# A nanobody against FliW: mutations across the binding loops

The target is FliW, a flagellar assembly protein from Bacillaceae; the sequence used here may be one domain of it. In *Bacillus*, FliW is known for binding flagellin and helping to control its production. The binder is a nanobody, numbered sequentially along the chain shown rather than by an antibody scheme.

Target sequence: MLIQTSMFGEMTIEENDIILFPEGIPGFLEEKQFVIIPISEESPFLVLQSITSKEVTFVMINPFLFYPNYDITLPESAVSLLRLKKPEEALVYSIVVVKQPLNQSTVNLQAPIIIHPSEKLGKQVVLNDPRYQVKTPLILPQRKVSNG

Starting design sequence: QVQLQESGGGLVQPGGSLRLSCAASGFTFSSATFGWFRQAPGKEREFVAASSGSGSYTNYADSVKGRFTISTDNAKNTVYLQMNSLNSGDTAVYYCAAVRGIAIRSGSERQYDYWGQGTQVTVSS

Predicted complex (target, then binder):
């Protein structure tokens, strides 16, 4: 099927690429259908793109690659909504607010995007952990890119 | 008011078997994550096995796969570790650990908020 995207223009996607967010995303409760698009094969950044609203788009990272001490648990309600039974099957992403220069970018570690890739279900989960903030500085590469 | 109490440790011959128990109280058992960790003398504490309270998810360290089985009994709020084919490398204090919710990285001790006092397992000829 054809969709319009903010960053990539018109794209063809398959119906089984669609991830359903039954409750939408905070601030975008009516947006329930999304696709994940890698920015490039070399980039750690991905885009969560609404399939119905071109302008509804979020830049994300895998937070475990950047924050090795990032340890989260999911509340019972999120586990039920996502039909999660095997934690290793959950994909975890964090929304990035990209800035120029890049070292001023922030990562939302307080409210990760959790996805069940087999059930094609997603939810933004707000954590009750004071260690994690909405505006966490993005870690910059110093010598070489970590491949974790 | 969360309490974890291990039992079932002891002395066992190489190749023998032992079953550890961890009685848990103070949270909803079926929606929690439980882990077994062990610490040998002079070594860092290491992951052994983890399970959700429902038993629907398990994870094992490579060194114990095929020999150890984690299980749960929701009616008794108890987590078990069945240890078979024991060898001298399994000698350690075994700790039960728990956290509310589903731990995304169940092999990481940093994920667990609650810990028992441990039970000694000694494998000797």
């Amino acid at each position: 099927m054809l969709i319009q995207t903010s960053m990539f223009g018109e794209m063809t996607i398959e119906e089984n690429d669609i991830i359903l967010f039954p409750e939408g995303i905070p601030g975008f409760l009516e947006e329930k259908q999304f696709v994940i698009i890698p920015i490039s094969e070399e980039s750690p950044f991905l885009v969560l793109q609404s399939i119905t609203s071109k302008e509804v788009t979020f830049v994300m990272i895998n937070p475990f690659l950047f924050y090795p001490n990032y340890d989260i648990t999911l509340p019972e309600s999120a586990v039920s909504l996502l039909r999660l039974k095997k934690p290793e099957e959950a994909l975890v992403y964090s929304i990035v607010v990209v800035k120029q220069p890049l070292n001023q970018s922030t990562v939302n570690l307080q409210a990760p995007i959790i996805i069940h890739p087999s059930e094609k279900l997603g939810k933004q989960v707000v954590l009750n952990d004071p260690r994690y903030q909405v505006k966490t500085p993005l870690i910059l590469p110093q010598r070489k890119v970590s491949n974790g | 008011q969360v309490q974890l109490q291990e039992s079932g440790g002891g002395l066992v011959q190489p190749g023998g078997s032992l079953r550890l128990s961890c009685a848990a109280s103070g949270f909803t058992f079926s929606s929690a994550t439980f882990g077994w960790f062990r610490q040998a003398p002079g070594k860092e504490r290491e992951f052994v096995a983890a399970s959700s309270g429902s038993g629907s998810y398990t994870n094992y360290a490579d060194s114990v796969k095929g020999r150890f089985t984690i299980s749960t009994d929701n009616a008794k709020n108890t987590v078990y570790l069945q240890m078979n084919s024991l060898n001298s490398g399994d000698t350690a204090v075994y700790y039960c650990a728990a956290v509310r919710g589903i731990a995304i990285r169940s092999g990481s001790e940093r994920q667990y908020d609650y810990w028992g006092q441990g039970t000694q397992v000694t494998v000797s000829s």

The site on FliW combines several kinds of surface. A loop from Pro68 to Thr73 offers polar groups, exposed backbone and the acidic Asp71. Beside it lies a greasy patch that includes Leu74, Val79, Leu84 and Pro87, bordered by Lys85 and Lys86. Phe64 and Arg131 sit at the margins.

The starting nanobody meets this surface mostly with CDR3. Its Ile102 and Ile104 form backbone-to-backbone hydrogen bonds with target Leu74 and Ile72, while their side chains cover hydrophobic residues. Binder Arg105 and Arg110 both form salt bridges with target Asp71, and Gln111 reaches the backbone of Ile72. From CDR2, Tyr57 lies against Lys85, Lys86 and Pro87.

All the structures and binding effects described here were computed by a structure prediction model; none was measured at the bench. Each mutant was built on the best design so far, and its mutations were carried forward only if predicted binding improved.

## Serine 56 to tryptophan, tyrosine 57 to lysine

Both mutations fell in CDR2. Ser56 had no steady contact with the target, while Tyr57 covered target Lys85, Lys86 and Pro87.

Predicted binding was weaker. The model could not place either new side chain with confidence, so contacts cannot settle the cause. Lysine 57 would, however, bring positive charge towards two target lysines, a likely source of repulsion.

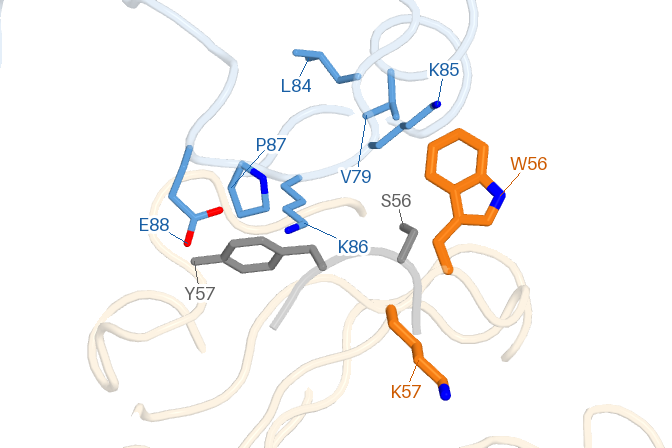
Close-up of tyrosine 57 to lysine and serine 56 to tryptophan, with the old side chains in gray, the new ones in orange and target residues Val79, Leu84, Lys85, Lys86, Pro87 and Glu88 in blue. The close-ups each come from a single predicted structure, whose polar contacts are dashed; the text counts only contacts that most of the models share.

## Tyrosine 57 to glutamine, isoleucine 104 to valine

Tyr57 was changed again, this time to a polar, uncharged residue. In CDR3, Ile104 packed on target Ile72 and Leu74 and shared a backbone hydrogen bond with Ile72; valine is one carbon shorter.

The predicted effect was negative. Neither new residue had a trustworthy position in the model. Both mutations remove hydrophobic surface, which may have cost binding, but their shares cannot be separated.

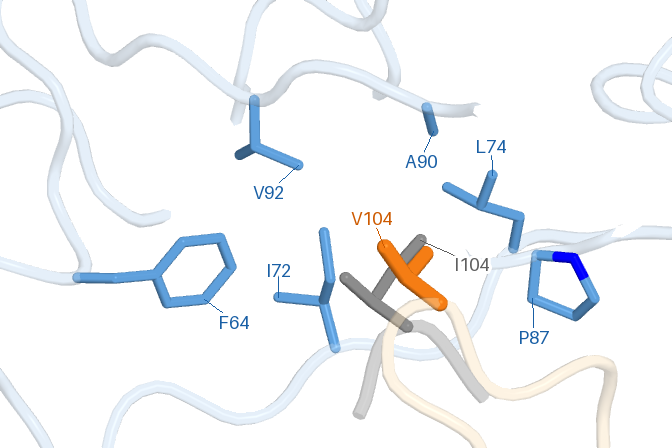
Close-up of isoleucine 104 to valine, with target residues Phe64, Ile72, Leu74, Pro87, Ala90 and Val92.

## Alanine 103 to leucine, arginine 110 to histidine

Ala103, in CDR3, only grazed target Ile72, Thr73 and Pro87. Arg110, further along the same loop, packed on Asn69 and formed a salt bridge with Asp71.

This mutant was predicted to bind more weakly, and its side chains could not be located reliably. Histidine is usually neutral at physiological pH, so a weaker attraction to Asp71 is one plausible reason. Extra bulk at 103 could also have contributed.

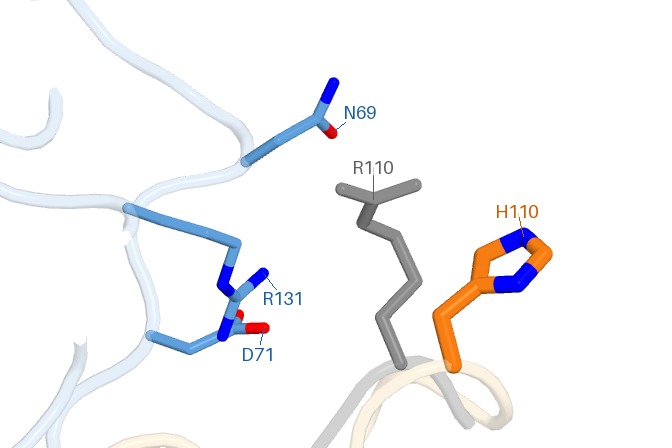
Close-up of arginine 110 to histidine, with target residues Asn69, Asp71 and Arg131.

## Tyrosine 57 to leucine, alanine 103 to methionine

Here the aromatic ring at 57, resting on Lys85, Lys86 and Pro87, gave way to a smaller aliphatic side chain. At 103, the small alanine beside Ile72, Thr73 and Pro87 became a long, flexible methionine.

Predicted binding dropped once more, without a dependable placement for either residue. Leucine keeps the greasy character of position 57 but not the aromatic ring, which suggests that the ring may matter there.

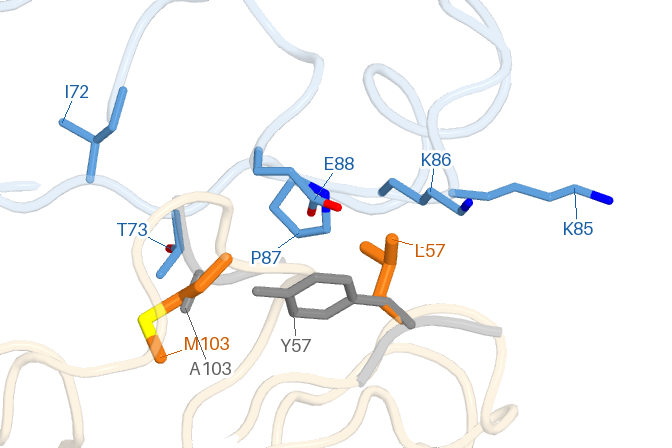
Close-up of tyrosine 57 to leucine and alanine 103 to methionine, the mutant laid onto the earlier design's pose, with target residues Ile72, Thr73, Lys85, Lys86, Pro87 and Glu88.

## Serine 56 to threonine, tyrosine 57 to phenylalanine

These were two conservative mutations in CDR2. Threonine adds a methyl group at 56, which had no steady target contact, and phenylalanine keeps the ring of Tyr57 but drops its hydroxyl.

Predicted binding was essentially unchanged, so the best design so far kept Ser56 and Tyr57. Phe57 packed on target Val79, Lys85 and Pro87, while Thr56 still made no steady contact. The retained aromatic ring probably explains why so little changed.

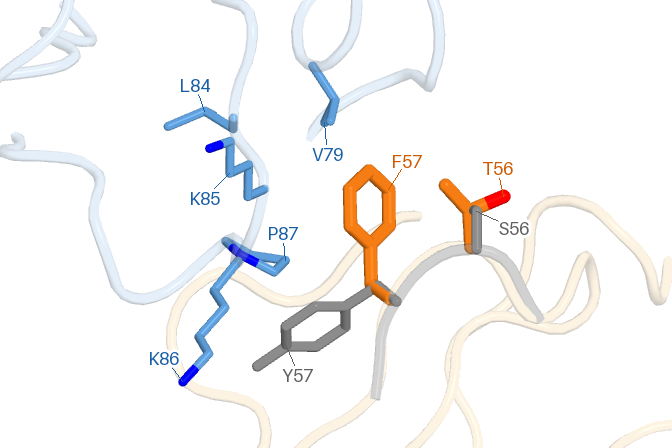
Close-up of tyrosine 57 to phenylalanine and serine 56 to threonine, the old binder laid onto the new pose, with target residues Val79, Leu84, Lys85, Lys86 and Pro87.

## Arginine 100 to leucine, serine 106 to threonine

Both positions are in CDR3. Arg100 lightly touched target Thr73, and Ser106 had no steady contact.

Predicted binding was stronger, and both mutations were carried forward. Leu100 touched Thr73 as lightly as arginine had. Thr106 packed on target Pro87 and formed a hydrogen bond with Glu88. Those new contacts may account for the gain, though a contribution from Leu100 cannot be excluded.

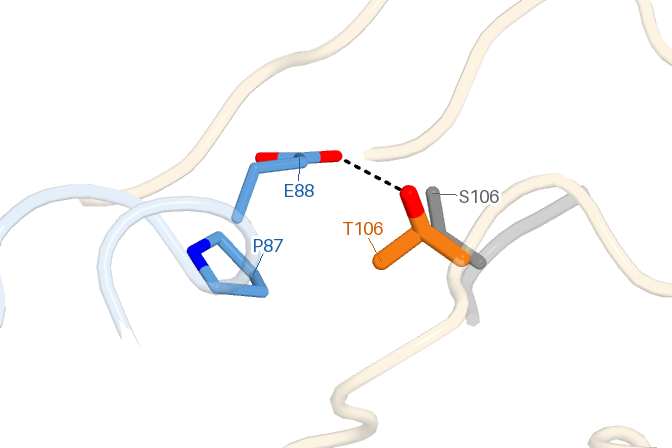
Close-up of serine 106 to threonine, with target residues Pro87 and Glu88.

## Isoleucine 102 to methionine, serine 108 to threonine

In the best design so far, Ile102 held its backbone hydrogen bond with target Leu74 and packed on Val79. Ser108, later in CDR3, made no steady contact.

The predicted effect was positive and large, and both mutations joined the best design so far. Met102 kept the backbone bond and now covered Val79, Leu84, Lys86 and Pro87; Thr108 just reached Asp71. The longer, more flexible methionine probably fills more of the greasy patch. There was a price nearby: Tyr57 lost its packing on Leu84 and Lys85, and Thr106 its packing on Pro87.

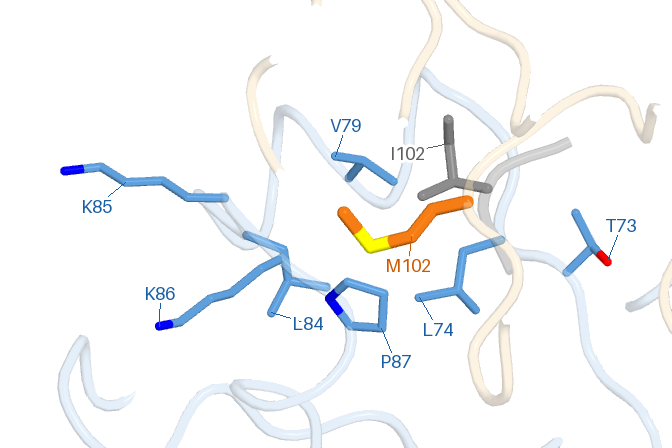
Close-up of isoleucine 102 to methionine, with target residues Thr73, Leu74, Val79, Leu84, Lys85, Lys86 and Pro87.

## Leucine 100 to tyrosine, isoleucine 104 to phenylalanine

Leu100 brushed target Thr73. Ile104 packed on Ile72 and Leu74 while its backbone paired with Ile72.

Predicted binding was weaker, even though the modelled contacts grew. Phe104 kept the backbone bond and the old packing, and added Pro87, Ala90 and Val92; Tyr100 still only brushed Thr73. Binder Ser31 gained packing on Glu76, but Arg105 lost its packing on Phe64. The contacts do not clearly explain the result; the larger ring may have disturbed its neighbours.

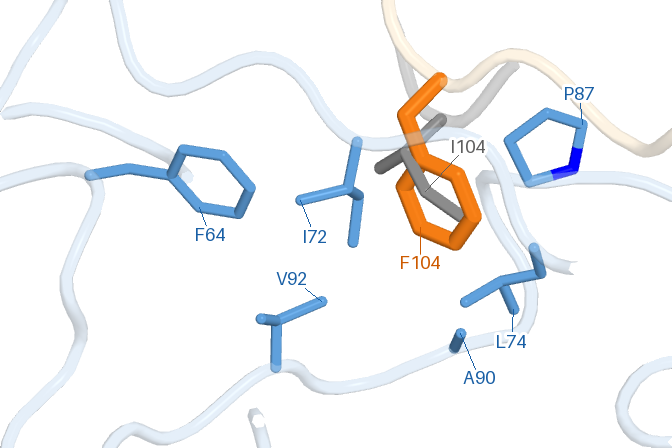
Close-up of isoleucine 104 to phenylalanine, with target residues Phe64, Ile72, Leu74, Pro87, Ala90 and Val92.

## Methionine 102 to isoleucine, threonine 108 to aspartate

Met102, packed on target Val79, Leu84, Lys86 and Pro87, was returned to the starting isoleucine. Thr108, at the edge of Asp71, became acidic.

Predicted binding was much weaker. Ile102 kept its backbone bond but packed only on Leu74 and Val79. Asp108 sat near target Asp71, and both arginine salt bridges to Asp71 disappeared, as did the backbone bond between Ile104 and Ile72. A new backbone hydrogen bond from Leu100 to Thr73 did not compensate. Repulsion between the two aspartates is a likely contributor, alongside the reduced packing at 102.

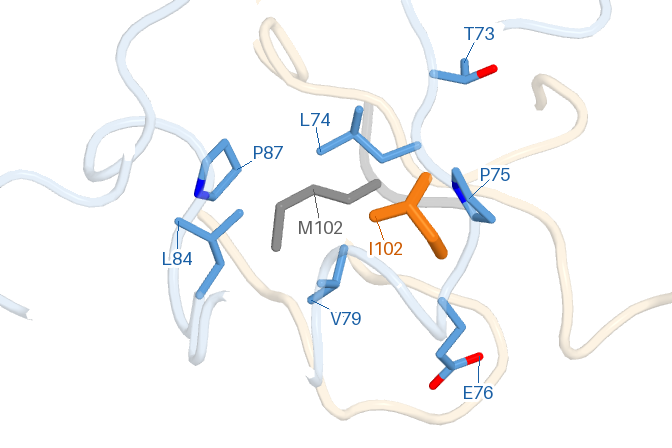
Close-up of methionine 102 to isoleucine, with target residues Thr73, Leu74, Pro75, Glu76, Val79, Leu84 and Pro87.

## Methionine 102 to phenylalanine, arginine 110 to tyrosine

At 102, the flexible methionine over the greasy patch became a rigid aromatic ring. At 110, tyrosine replaced the arginine that packed on target Asn69 and bridged to Asp71, with Arg131 close by.

The predicted effect was strongly negative. Phe102 retained the backbone bond and covered the patch broadly, now including Leu74 and Lys85. Tyr110 formed hydrogen bonds with Asn69 and the backbone of Pro68, but Arg105 also lost its salt bridge with Asp71, and Val99 and Gln111 lost packing. The missing positive charge opposite Asp71 is the likeliest reason, though Phe102 may share the blame.

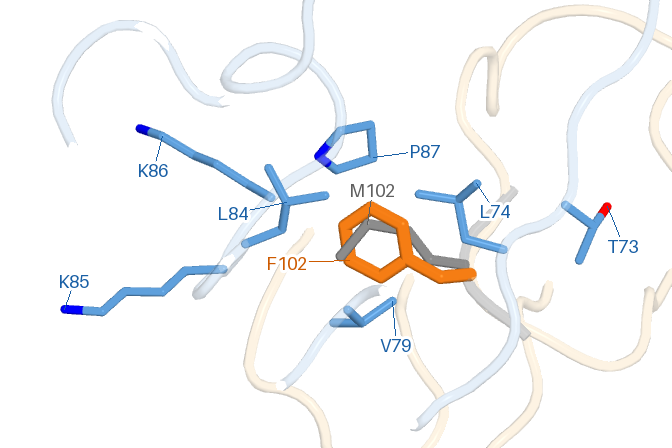
Close-up of methionine 102 to phenylalanine, with target residues Thr73, Leu74, Val79, Leu84, Lys85, Lys86 and Pro87.

## Valine 99 to glutamate, glycine 101 to arginine

Val99 packed on target Thr73, and Gly101 lay lightly against Thr73 and Leu74. Both became larger, charged residues.

Predicted binding fell sharply, and the model gave no reliable position for either side chain. Space and greasy surroundings are probably the issue: this stretch of CDR3 runs close to the target, leaving little room for bulky charged groups.

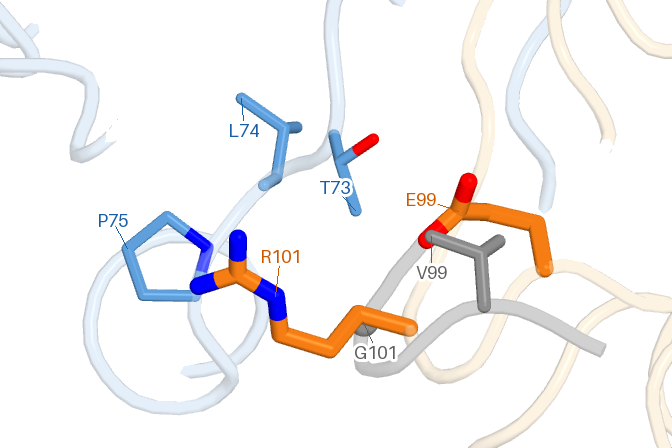
Close-up of glycine 101 to arginine and valine 99 to glutamate, with target residues Thr73, Leu74 and Pro75.

## Tyrosine 57 to aspartate, arginine 110 to tyrosine

In the best design so far, Tyr57 packed on target Lys86 and Pro87. Arg110 still packed on Asn69 and bridged to Asp71.

This mutant was predicted to bind far more weakly. Asp57 rested on Lys86 but came close to the like-charged Glu88. Tyr110 made only slight contact with Asp71 and Arg131, while Thr108 gained a hydrogen bond to Asp71. Losing the arginine's charge probably hurt, as may have losing the ring at 57; the pair cannot be untangled.

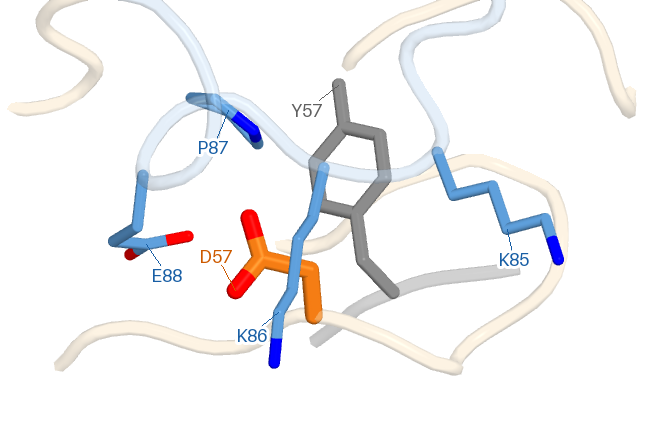
Close-up of tyrosine 57 to aspartate, with target residues Lys85, Lys86, Pro87 and Glu88.

## Serine 31 to arginine, tyrosine 57 to leucine

Ser31, in CDR1, sat at the edge of target Glu76. Tyr57 again lost its ring to leucine, this time in the newer background.

Predicted binding was much weaker. Neither side chain was placed with confidence, so no contact can be blamed. An arginine near Glu76 might have been expected to help by charge, yet no such benefit appeared; loss of the aromatic ring at 57 is a plausible reason.

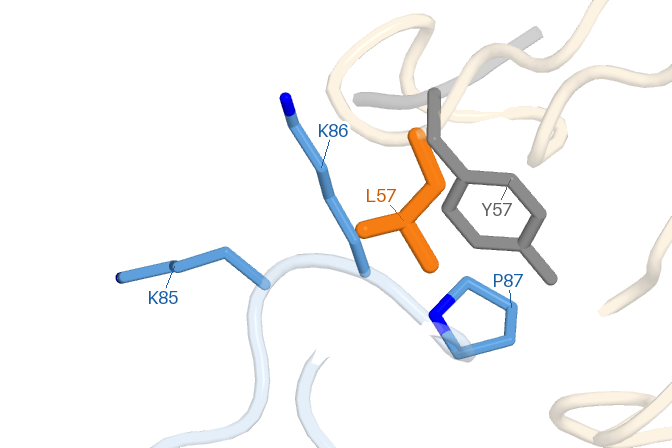
Close-up of tyrosine 57 to leucine, with target residues Lys85, Lys86 and Pro87.

## Leucine 100 to arginine, arginine 110 to glutamate

Position 100, lightly touching target Thr73, went back to the starting arginine. At 110, the positive partner of Asp71 became negative.

The predicted loss was large. Arg100 touched Thr73 no more than leucine had. Glu110 made slight contact with Arg131 and no longer engaged Asn69 or Asp71, and Gln111 lost its hydrogen bond to the backbone of Ile72. Placing a negative charge near Asp71 is the probable cause.

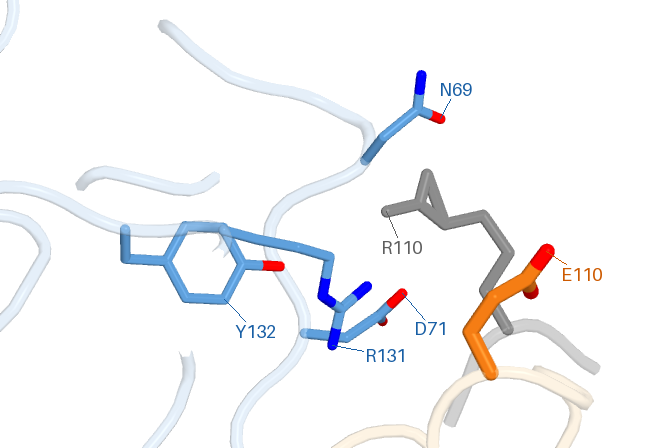
Close-up of arginine 110 to glutamate, with target residues Asn69, Asp71, Arg131 and Tyr132.

## Serine 31 to asparagine, glycine 101 to leucine

Ser31 skimmed target Glu76, and Gly101 lay lightly against Thr73 and Leu74. Asparagine is a modest enlargement; leucine is a substantial one.

Predicted binding was far weaker. Leu101 packed on Thr73 and Pro75, Asn31 lost steady contact, and the whole binder shifted on the target. The bulk of leucine where glycine had been may have forced that shift.

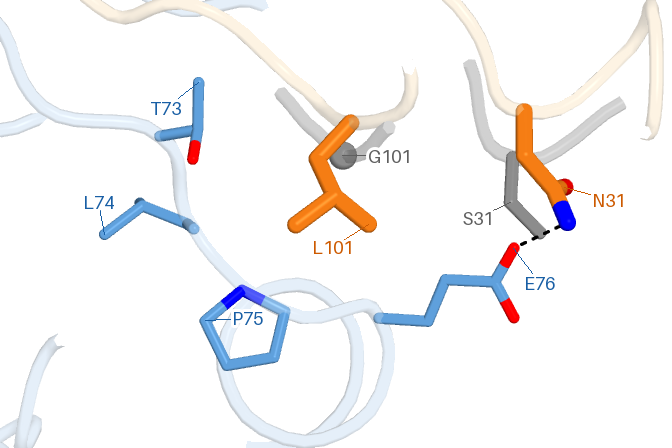
Close-up of glycine 101 to leucine and serine 31 to asparagine, with target residues Thr73, Leu74, Pro75 and Glu76.

## Methionine 102 to isoleucine, threonine 108 to asparagine

Isoleucine returned at 102, where methionine packed on target Val79, Leu84, Lys86 and Pro87. Thr108, just touching Asp71, became a neutral amide.

The predicted effect was strongly negative. Ile102 kept its backbone bond and packed on Val79 and Pro87, but no longer on Leu84 or Lys86; Asn108 had no steady contact. Ile104 lost its backbone bond with Ile72, despite new hydrogen bonds from Leu100's backbone to Thr73 and from Arg110 to Asn69. The shorter side chain at 102 probably covers too little of the patch, although Asn108 may also have contributed.

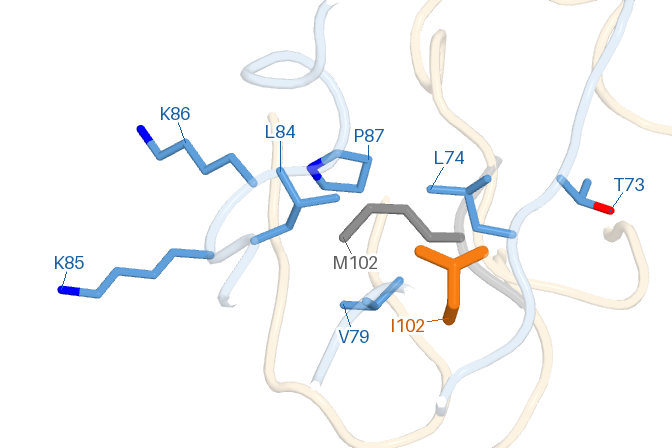
Close-up of methionine 102 to isoleucine, with target residues Thr73, Leu74, Val79, Leu84, Lys85, Lys86 and Pro87.

## The final design

The overall best was the mutant that introduced Met102 and Thr108 on top of Leu100 and Thr106. Its predicted binding is far stronger than that of the starting design, and the model is moderately confident in its interface.

Final design sequence: QVQLQESGGGLVQPGGSLRLSCAASGFTFSSATFGWFRQAPGKEREFVAASSGSGSYTNYADSVKGRFTISTDNAKNTVYLQMNSLNSGDTAVYYCAAVLGMAIRTGTERQYDYWGQGTQVTVSS

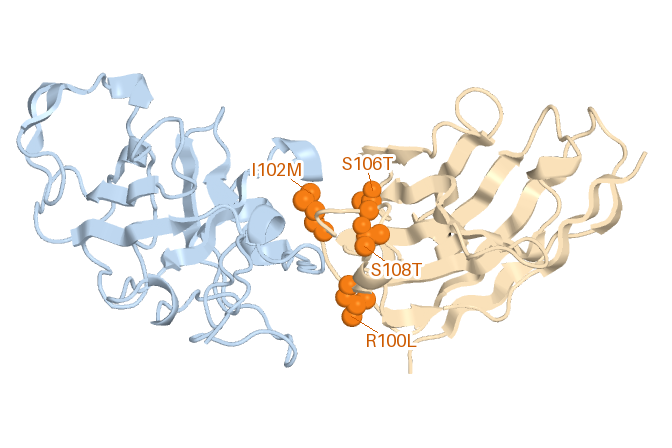
The whole final complex, with the target in pale blue, the binder in pale orange and the side chains that differ from the starting design as orange spheres.

## What this target wants from a binder

The predictions favor positive charge opposite target Asp71. Arg110 and Arg105 supply it in the final design, and every mutant that replaced Arg110, with histidine, tyrosine or glutamate, was predicted to be weaker. Each carried a second mutation, but the trend fits the chemistry. Added negative charge near Asp71 is best avoided. Arg105 and Gln111, which also reach the target's backbone, were never mutated, so their importance is inferred from contacts alone.

Over the greasy patch, position 102 favors a long, flexible, hydrophobic side chain. Methionine arrived with Thr108, and both returns to isoleucine also changed 108, so the credit remains shared. Phenylalanine was tested only alongside the loss of Arg110. At 104, isoleucine looks best: valine and phenylalanine both accompanied weaker predictions.

Position 57 favors an aromatic ring against Lys86 and Pro87. Phenylalanine was about as good as tyrosine, whereas lysine, glutamine, leucine and aspartate all appeared in weaker mutants.

Near Thr73, the predictions favor a compact loop: valine at 99, glycine at 101 and alanine at 103. Larger replacements at 101 and 103, and glutamate at 99, all came with losses. Threonine at 106 can reach Pro87 and Glu88, but its benefit was never separated from that of Leu100. Finally, more contacts did not always mean stronger predicted binding, as phenylalanine 104 showed; a new side chain must also leave its neighbours' contacts intact.